Q: The target is geranylgeranylglyceryl phosphate synthase from Listeria.

Target sequence: MRHFFKVDPAKVLSDPEVEALLNSDTDGFIIGGTDHVTAENAAFCYERFMGTDKALFLELSHTQMVLPFADQFLVPLVLNSPDSNFIVGQFSEALKRFSPHVPFKQIQPVGYMVLNGEAKVAQLTKANVALLKEDVAAYAELAERFLHLPVFYLEYSGKLGDASLVRYVKGKLQETELWYGGGIRSVRDARFMAEFADVIVVGNLIYENFSEALKTAEITR

Starting nanobody, numbered sequentially along the chain: QVQLQESGGGLVQAGGSLRLSCAGSGRSLSDYAMAWFRQAPGKEREFVSSIYPDASRIVYRDSVKGRFTIARDNAANAVYLQMNSLKPEDTAVYYCAAGRYGDYPIYWGQGTQVTVSS

Predicted complex (target, then binder):
């Protein structure tokens, strides 16, 4: 079980806060966000973390997220979007523009499930959130057995997810890692969801209660 | 197109120093962010240090902070990496890279071997 912080390039962190995150017990960092993310602020944010020996990923949400010295990438495939642009279309456009220079060996495609209909990402991607746990499990099987994706990610954004759903989905996966993000507001929430997922992603708490966010990384001990 | 050529690698005992140079040709490097990467046998290429076009921002991998210094000389179209207090784990091929934010390609040098003996 691993812990990552998701750091939003569009939101402000002081130099002491960045240093505290870097020195925490987290396993790594994901640089990405839904709103107001630009190549410039993504570069600035990413570079504050480039010194780490911990895992460091850049989440590619659109074609303008080209950073020359980023080394590891996550490409979200929003599986429950009816808009193919949020599944493969944006990455296809990036390939048309930047091939043959795209570093495919450094890219992990992520089978991304948006499960909170009130989140900005759900509105942006038009995600179908009217899903039963069996529907989500079918997407997990598709992600692992058909698409051979390394990661299947349950995104609840600002809402703590349904643990019975997360457990059920975990039971359907053998090789694909199950990542969970959303609604973690305490160490207790983090420990609880860590019982069911391979990776816990803590994002919004960084900006809502920084000291509690740092403590969530202690679950890796 | 930008062409990059590293030099200054070699064999050195632990605790020693080396200075790597990266010479650019084909275009001025003054608009490019510059970086050093390294790759040990059987390992992934890893970031070492970077410097902005105007040198206003410098980043170091934590394991080299205080030991390595990156510098650029835009008039000479060159970037340097001063490596002090070298350790066996610094053994790798060192690559110079040039890039612009929001754009490809990234230009890479051919690499220079650094070997640190214990």
């Amino acid at each position: 079980m691993r812990h990552f912080f998701k750091v939003d390039p569009a939101k402000v962190l002081s130099d002491p806060e960045v240093e505290a995150l870097l020195n925490s017990d987290t396993d790594g960092f994901i640089i990405g966000g839904t709103d107001h993310v630009t190549a410039e602020n993504a570069a600035f944010c990413y570079e504050r973390f480039m010194g780490t020996d911990k895992a460091l990923f850049l989440e590619l949400s659109h074609t303008q997220m080209v950073l020359p010295f980023a080394d590891q990438f996550l490409v979200p495939l929003v599986l429950n979007s009816p808009d193919s642009n949020f599944i493969v279309g944006q990455f296809s456009e990036a390939l048309k523009r930047f091939s043959p220079h795209v570093p495919f060996k450094q890219i992990q495609p992520v089978g991304y499930m948006v499960l909170n209909g009130e989140a900005k990402v759900a509105q942006l991607t038009k995600a179908n959130v009217a899903l039963l746990k069996e529907d989500v499990a079918a997407y997990a099987e598709l992600a692992e057995r058909f698409l051979h994706l390394p990661v299947f990610y349950l995104e609840y954004s600002g809402k703590l997810g349904d643990a019975s759903l997360v457990r059920y989905v975990k039971g359907k996966l053998q090789e694909t890692e199950l990542w969970y993000g959303g609604g973690i507001r305490s160490v207790r929430d983090a420990r609880f969801m860590a019982e069911f997922a391979d990776v816990i992603v803590v994002g919004n708490l960084i900006y809502e209660n920084f000291s509690e966010a740092l403590k969530t990384a202690e679950i890796t001990r | 197109q930008v062409q990059l050529q590293e030099s200054g690698g070699g064999l050195v005992q632990a605790g020693g120093s080396l200075r790597l140079s990266c010479a650019g040709s084909g275009r001025s490097l003054s608009d490019y962010a510059m970086a050093w990467f390294r790759q040990a046998p059987g390992k992934e290429r890893e970031f070492v240090s970077s410097i902005y076009p105007d040198a206003s921002r410098i980043v170091y991998r934590d394991s080299v902070k205080g030991r390595f210094t990156i510098a650029r000389d835009n008039a000479a179209n060159a970037v340097y990496l001063q490596m002090n207090s070298l350790k066996p784990e610094d053994t790798a091929v060192y690559y110079c890279a040039a890039g612009r934010y929001g754009d490809y390609p990234i230009y890479w040098g051919q690499g220079t071997q650094v070997t640190v003996s214990s």

A: Every structure and binding effect here is predicted, and none is measured.

Q: What happens with isoleucine in place of Ala33 and proline in place of Arg57 in the binder?

A: Ala33, in CDR1, rests against the target's Phe69. Arg57, in CDR2, lies against target Phe44, hydrogen-bonds to its backbone and forms a salt bridge with target Glu47. The mutant scores far below the starting design, which remains the reference, the best design so far. It has no reliable predicted placement. Proline cannot keep the salt bridge, but either change could be responsible.

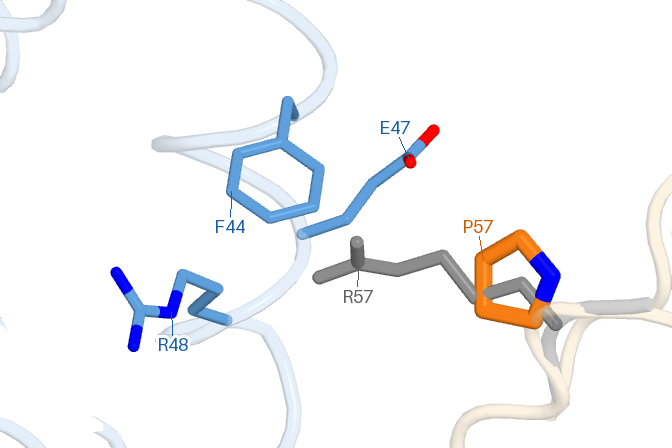
Proline in place of Arg57 is overlaid on the reference pose near target Phe44 and Glu47, with the old side chain gray, the new one orange and target residues blue. The close-ups each come from a single predicted structure, whose polar contacts are dashed; the text follows the consensus of the predictions, so the two can differ.

Q: And proline in place of Tyr101?

A: This CDR3 tyrosine contacts target Ala43, Glu47 and Pro68, and hydrogen-bonds to that glutamate. The mutant is a far poorer predicted binder, with no clear binding position. Proline removes both the aromatic ring and the hydroxyl, and may also distort the loop.

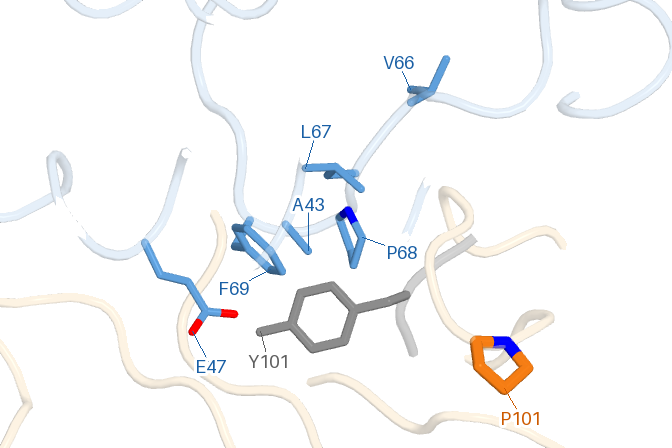
Proline in place of Tyr101 is shown with target Ala43, Glu47 and Pro68.

Q: What about leucine in place of Ala35, with glutamine in place of Asp103?

A: Ala35, in CDR1, sits against target Phe69, while Asp103, in CDR3, only grazes target Val66 and Phe98. This pair ranks far worse, and the model cannot place it with confidence. Leucine may crowd the phenylalanine, though its effect is not isolated.

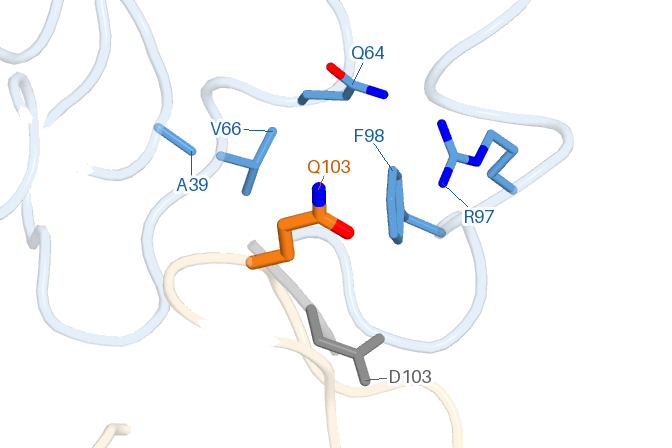
Glutamine in place of Asp103 appears with target Gln64, Val66 and Phe98.

Q: How do leucine in place of Ala97 and phenylalanine in place of Tyr101 fare?

A: Ala97, at the base of CDR3, brushes target Phe69, and Tyr101 bonds to target Glu47. By the model, the mutant is much less likely to bind. Its geometry is uncertain, so the missing hydroxyl and the added bulk at 97 are both plausible causes.

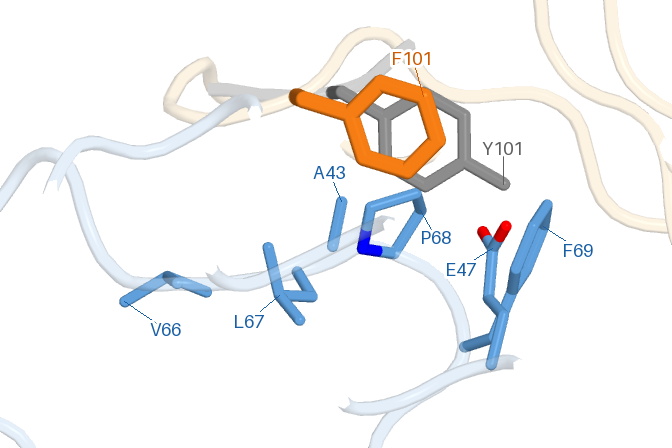
Phenylalanine in place of Tyr101 is drawn beside target Ala43, Glu47 and Pro68.

Q: What does asparagine in place of Tyr101 do?

A: It removes the ring lying across target Ala43, Glu47 and Pro68. The result is far inferior by the score, and no convincing complex emerges. Asparagine can form hydrogen bonds, but is probably too short to cover the same patch.

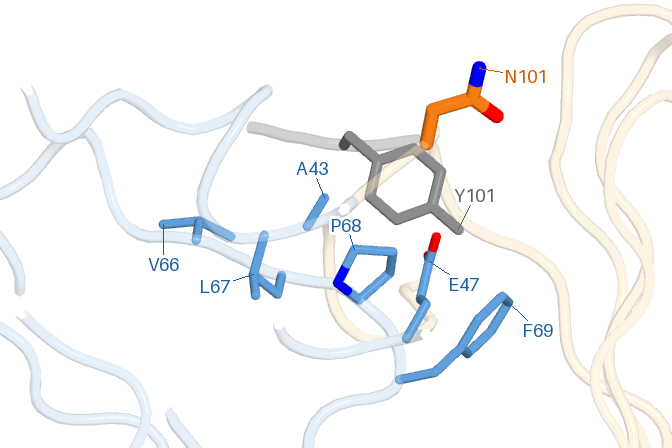
Asparagine in place of Tyr101 is laid onto the reference pose by target Ala43, Glu47 and Pro68.

Q: And tyrosine in place of Asp103?

A: The aspartate has only marginal contact with target Val66 and Phe98. The mutant scores far below the reference and lacks a dependable pose. Such light contacts do not explain the loss; perhaps aspartate helps shape CDR3.

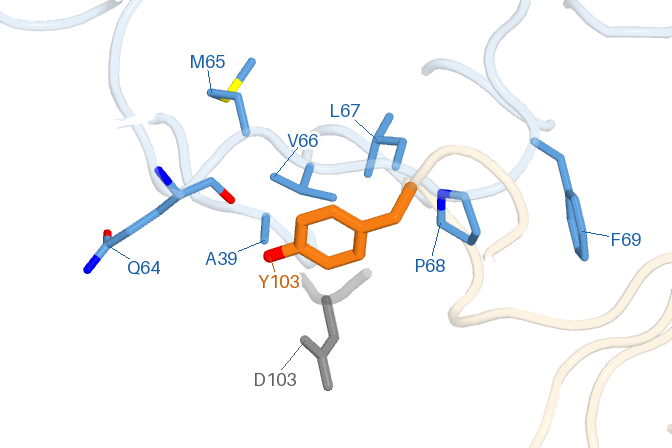
Tyrosine in place of Asp103 is superimposed on the reference pose near target Gln64 and Val66.

Q: What comes of phenylalanine in place of Tyr52 plus tryptophan in place of Ala97?

A: Tyr52, in CDR2, leans on target Glu47 and hydrogen-bonds to it, while Ala97 just reaches target Phe69. The mutant ranks far worse, with its position unresolved. Tryptophan may be too large here, although the lost hydroxyl cannot be judged separately.

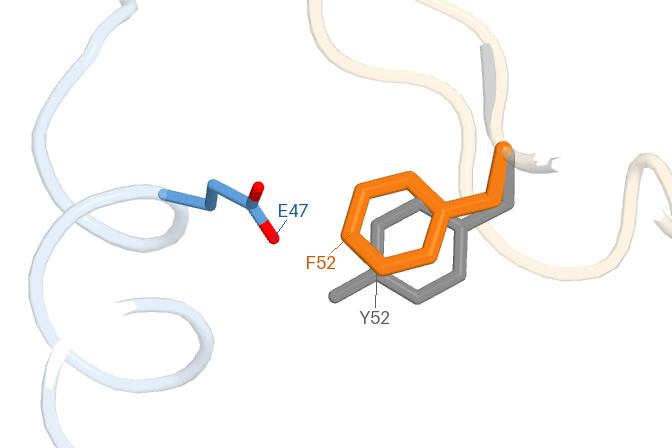
Phenylalanine in place of Tyr52 is overlaid on the reference pose beside target Glu47.

Q: How about tyrosine in place of Arg57?

A: The arginine engages target Phe44 and pairs with target Glu47. This mutant is a poorer predicted binder, and the model settles on no firm arrangement. A neutral ring cannot form the salt bridge, which suggests that the positive charge matters.

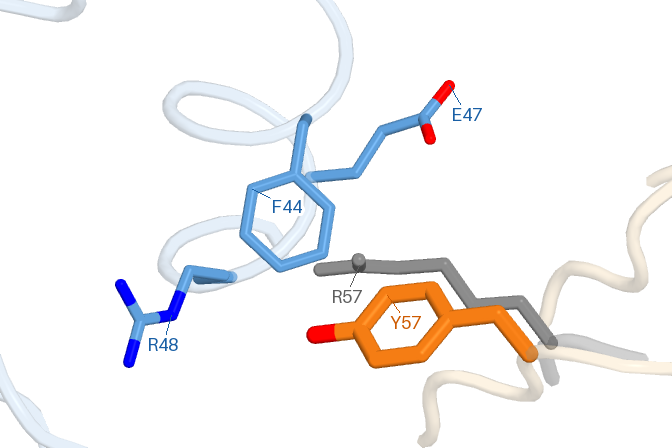
Tyrosine in place of Arg57 is shown with target Phe44, Glu47 and Arg48.

Q: What follows from asparagine in place of Gly99 and isoleucine in place of Tyr101?

A: Gly99, in CDR3, skims target Pro68 and Phe69, and Tyr101 covers target Ala43, Glu47 and Pro68. The mutant scores below the reference, without a trustworthy placement. Losing the tyrosine could account for that, leaving the asparagine's effect unknown.

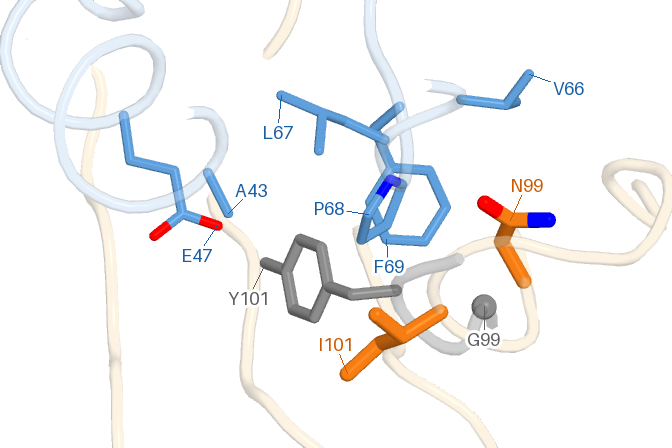
Isoleucine in place of Tyr101 and asparagine in place of Gly99 appear with target Glu47, Pro68 and Phe69.

Q: And arginine in place of both Tyr52 and Gly99?

A: Tyr52 bonds to target Glu47, and Gly99 lightly meets target Pro68 and Phe69. The mutant ranks about level with the reference and is not kept. Arg52 forms a salt bridge with target Glu47. Arg99 lies along target Leu67, Pro68 and Phe69, hydrogen-bonding to the leucine's backbone. However, binder Gly102 loses its backbone hydrogen bond with target Val66, and binder Ile106 leaves target Pro68, so gains and losses may cancel.

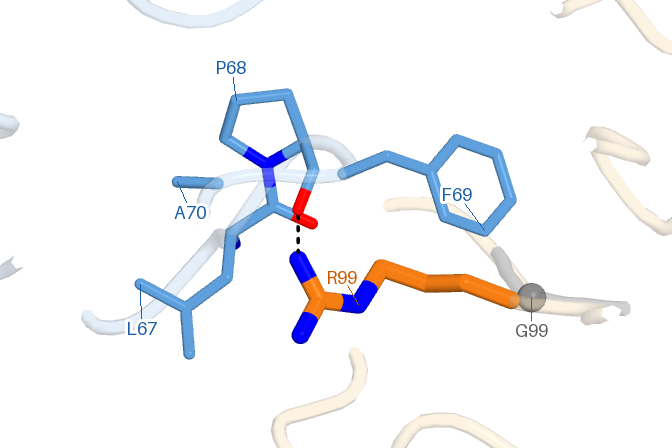
Arginine in place of Gly99 is drawn with target Leu67, Pro68 and Phe69.

Q: What about glutamine in place of Ala35 with leucine in place of Arg57?

A: Ala35 contacts target Phe69, and Arg57 holds target Phe44 and Glu47. The mutant is far inferior by the score, and how it would sit is unclear. A larger polar group beside the phenylalanine could hurt, as could losing the salt bridge.

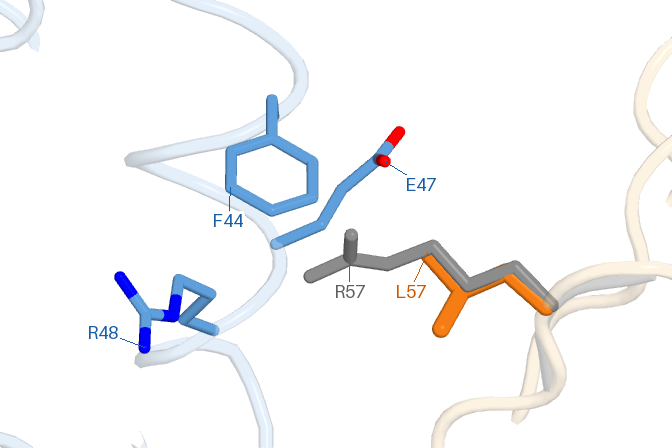
Leucine in place of Arg57 is laid onto the reference pose near target Phe44 and Glu47.

Q: How do proline in place of Tyr104 and lysine in place of Pro105 compare?

A: In CDR3, Tyr104 rests on target Val66, Phe98 and His101, and Pro105 on that same histidine. The mutant ranks better and becomes the reference. The new residues touch the same partners, so the contacts do not explain the gain. Shifting the rigid proline by one position may suit the loop's bound shape.

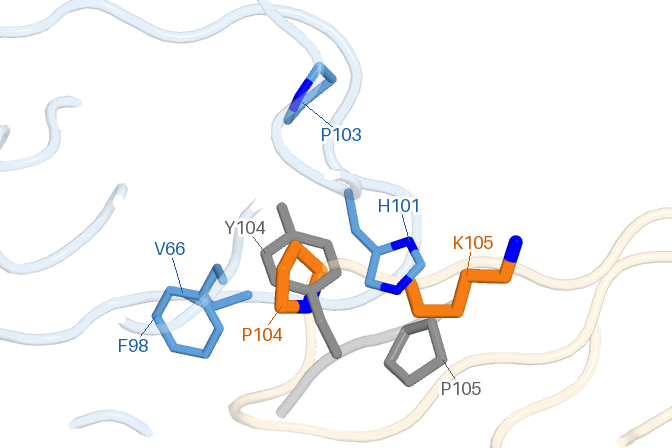
Proline in place of Tyr104 and lysine in place of Pro105 are shown with target Val66, Phe98 and His101.

Q: What happens with tyrosine in place of Ala33 and glutamate in place of Arg100?

A: Ala33 sits against target Phe69, while Arg100, in CDR3, only brushes target Pro68. This is a better predicted binder, and both changes pass into the reference. Tyr33 settles against target Pro68, which Glu100 hardly contacts. Aromatic rings pair well with proline, a plausible source of the gain, though the charge reversal may contribute.

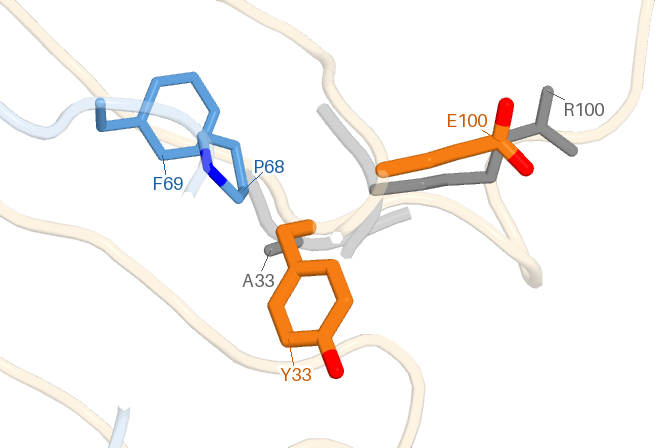
Tyrosine in place of Ala33 and glutamate in place of Arg100 appear beside target Pro68 and Phe69.

Q: And tyrosine in place of Ser50, with serine in place of Pro104?

A: Ser50, in CDR2, grazes target Phe69, and Pro104 lies against target Val66, Phe98 and His101. The mutant scores far below the reference. Yet Tyr50 hydrogen-bonds to target Glu47 and presses against it and target Met50 and Phe69, while binder Tyr33 also gains contact with that phenylalanine. Ser104 bonds to the backbone of target His101 and Val102 and touches target His101 and Pro103. The cost may lie in giving up target Val66 and Phe98, or in accommodating a large ring at 50. Binder Arg57 also loses its hydrogen bond to target Phe44.

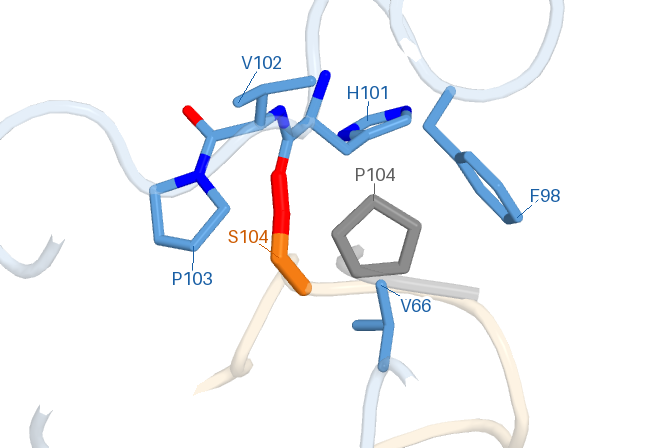
Serine in place of Pro104 is drawn with target Val66, Phe98, His101, Val102 and Pro103.

Q: What does threonine in place of Ile58 do?

A: This CDR2 residue makes no lasting contact with the target. The mutant scores about the same, so the reference stands. Threonine makes no steady contact either, which probably explains the indifference.

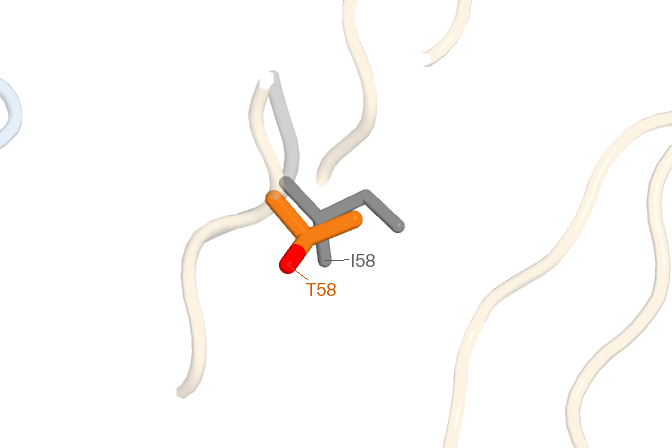
Threonine in place of Ile58 is shown with no target residue near enough to draw.

Q: How about tryptophan in place of Gly99?

A: The glycine makes only glancing contact with target Pro68 and Phe69. The mutant is much less likely to bind, by the model, and has no well-defined pose. Flexible arginine is tolerated here in an earlier pairing, so the trouble may be tryptophan's broad, rigid shape.

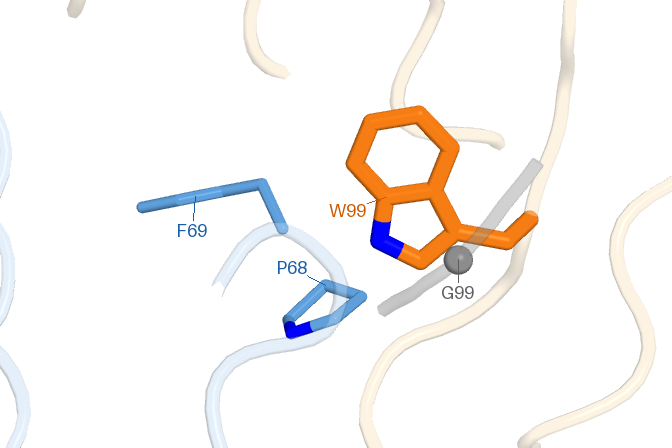
Tryptophan in place of Gly99 appears next to target Pro68 and Phe69.

Q: What of tyrosine in place of Glu100 and threonine in place of Lys105?

A: Glu100 skims target Pro68, and Lys105 leans on target His101. The mutant ranks about even with the reference, and neither change is kept. The new residues repeat those contacts, suggesting that both positions accept varied chemistry.

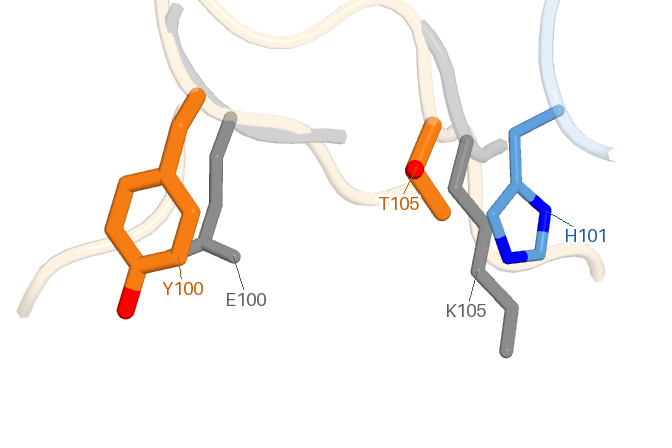
Threonine in place of Lys105 and tyrosine in place of Glu100 are shown with target His101.

Q: And isoleucine in place of Tyr52?

A: The tyrosine lies against target Glu47 and hydrogen-bonds to it. The mutant is superior by the score and becomes the reference. Ile52 scarcely reaches the glutamate, and binder Arg57 loses its hydrogen bond to the backbone of target Phe44. The contacts do not explain the gain, but both bonds appear dispensable.

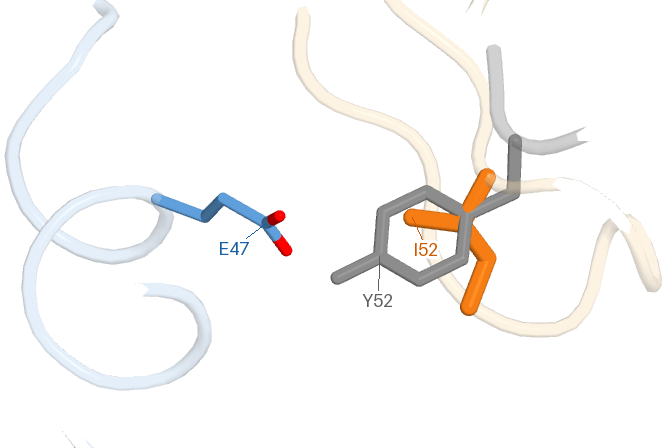
Isoleucine in place of Tyr52 is drawn beside target Glu47.

Q: Which design is best overall?

A: The one carrying Tyr33, Ile52, Glu100, Pro104 and Lys105. It ranks far better than the start, with moderate confidence in its predicted interface.

Its sequence is: QVQLQESGGGLVQAGGSLRLSCAGSGRSLSDYYMAWFRQAPGKEREFVSSIIPDASRIVYRDSVKGRFTIARDNAANAVYLQMNSLKPEDTAVYYCAAGEYGDPKIYWGQGTQVTVSS

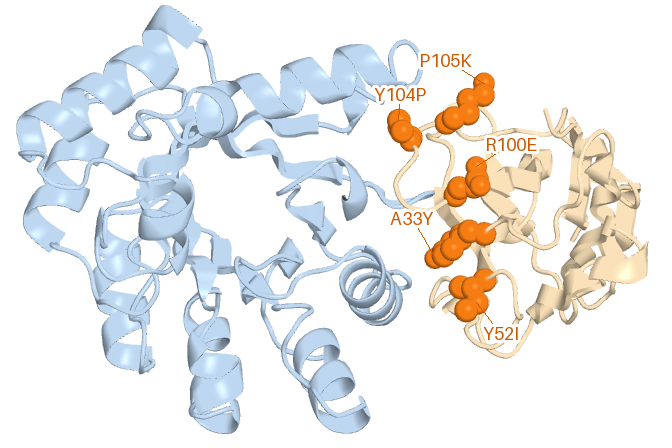
The final complex shows the target in pale blue and the binder in pale orange, with side chains that differ from the start as orange spheres.

Q: What does this target want from a binder?

A: The predictions favor a close, largely nonpolar fit around target Pro68 and Phe69, supplied by binder Tyr33, Ala35, Phe37, Ala97 and Ile106. Binder Pro104 covers target Val66, Phe98 and His101, while binder Gly102 bonds backbone to backbone with that valine.

At target Glu47, they favor a long positive side chain at binder position 57 and tyrosine at 101, with isoleucine preferred to tyrosine at 52. The binder's Phe47 and Val59 meet target Met50, its Arg61 pairs with target Asp53, and its Asp62 makes a backbone bond with target Gly51, though no mutant tests these.

Binder positions 58, 100 and 105 look tolerant. The predictions argue against replacing the binder's Arg57 or Tyr101, and against tryptophan at 99 or tyrosine at 103. Larger residues at 35, 50 and 97, and serine at 104, also look unfavorable, although that evidence comes only from paired changes.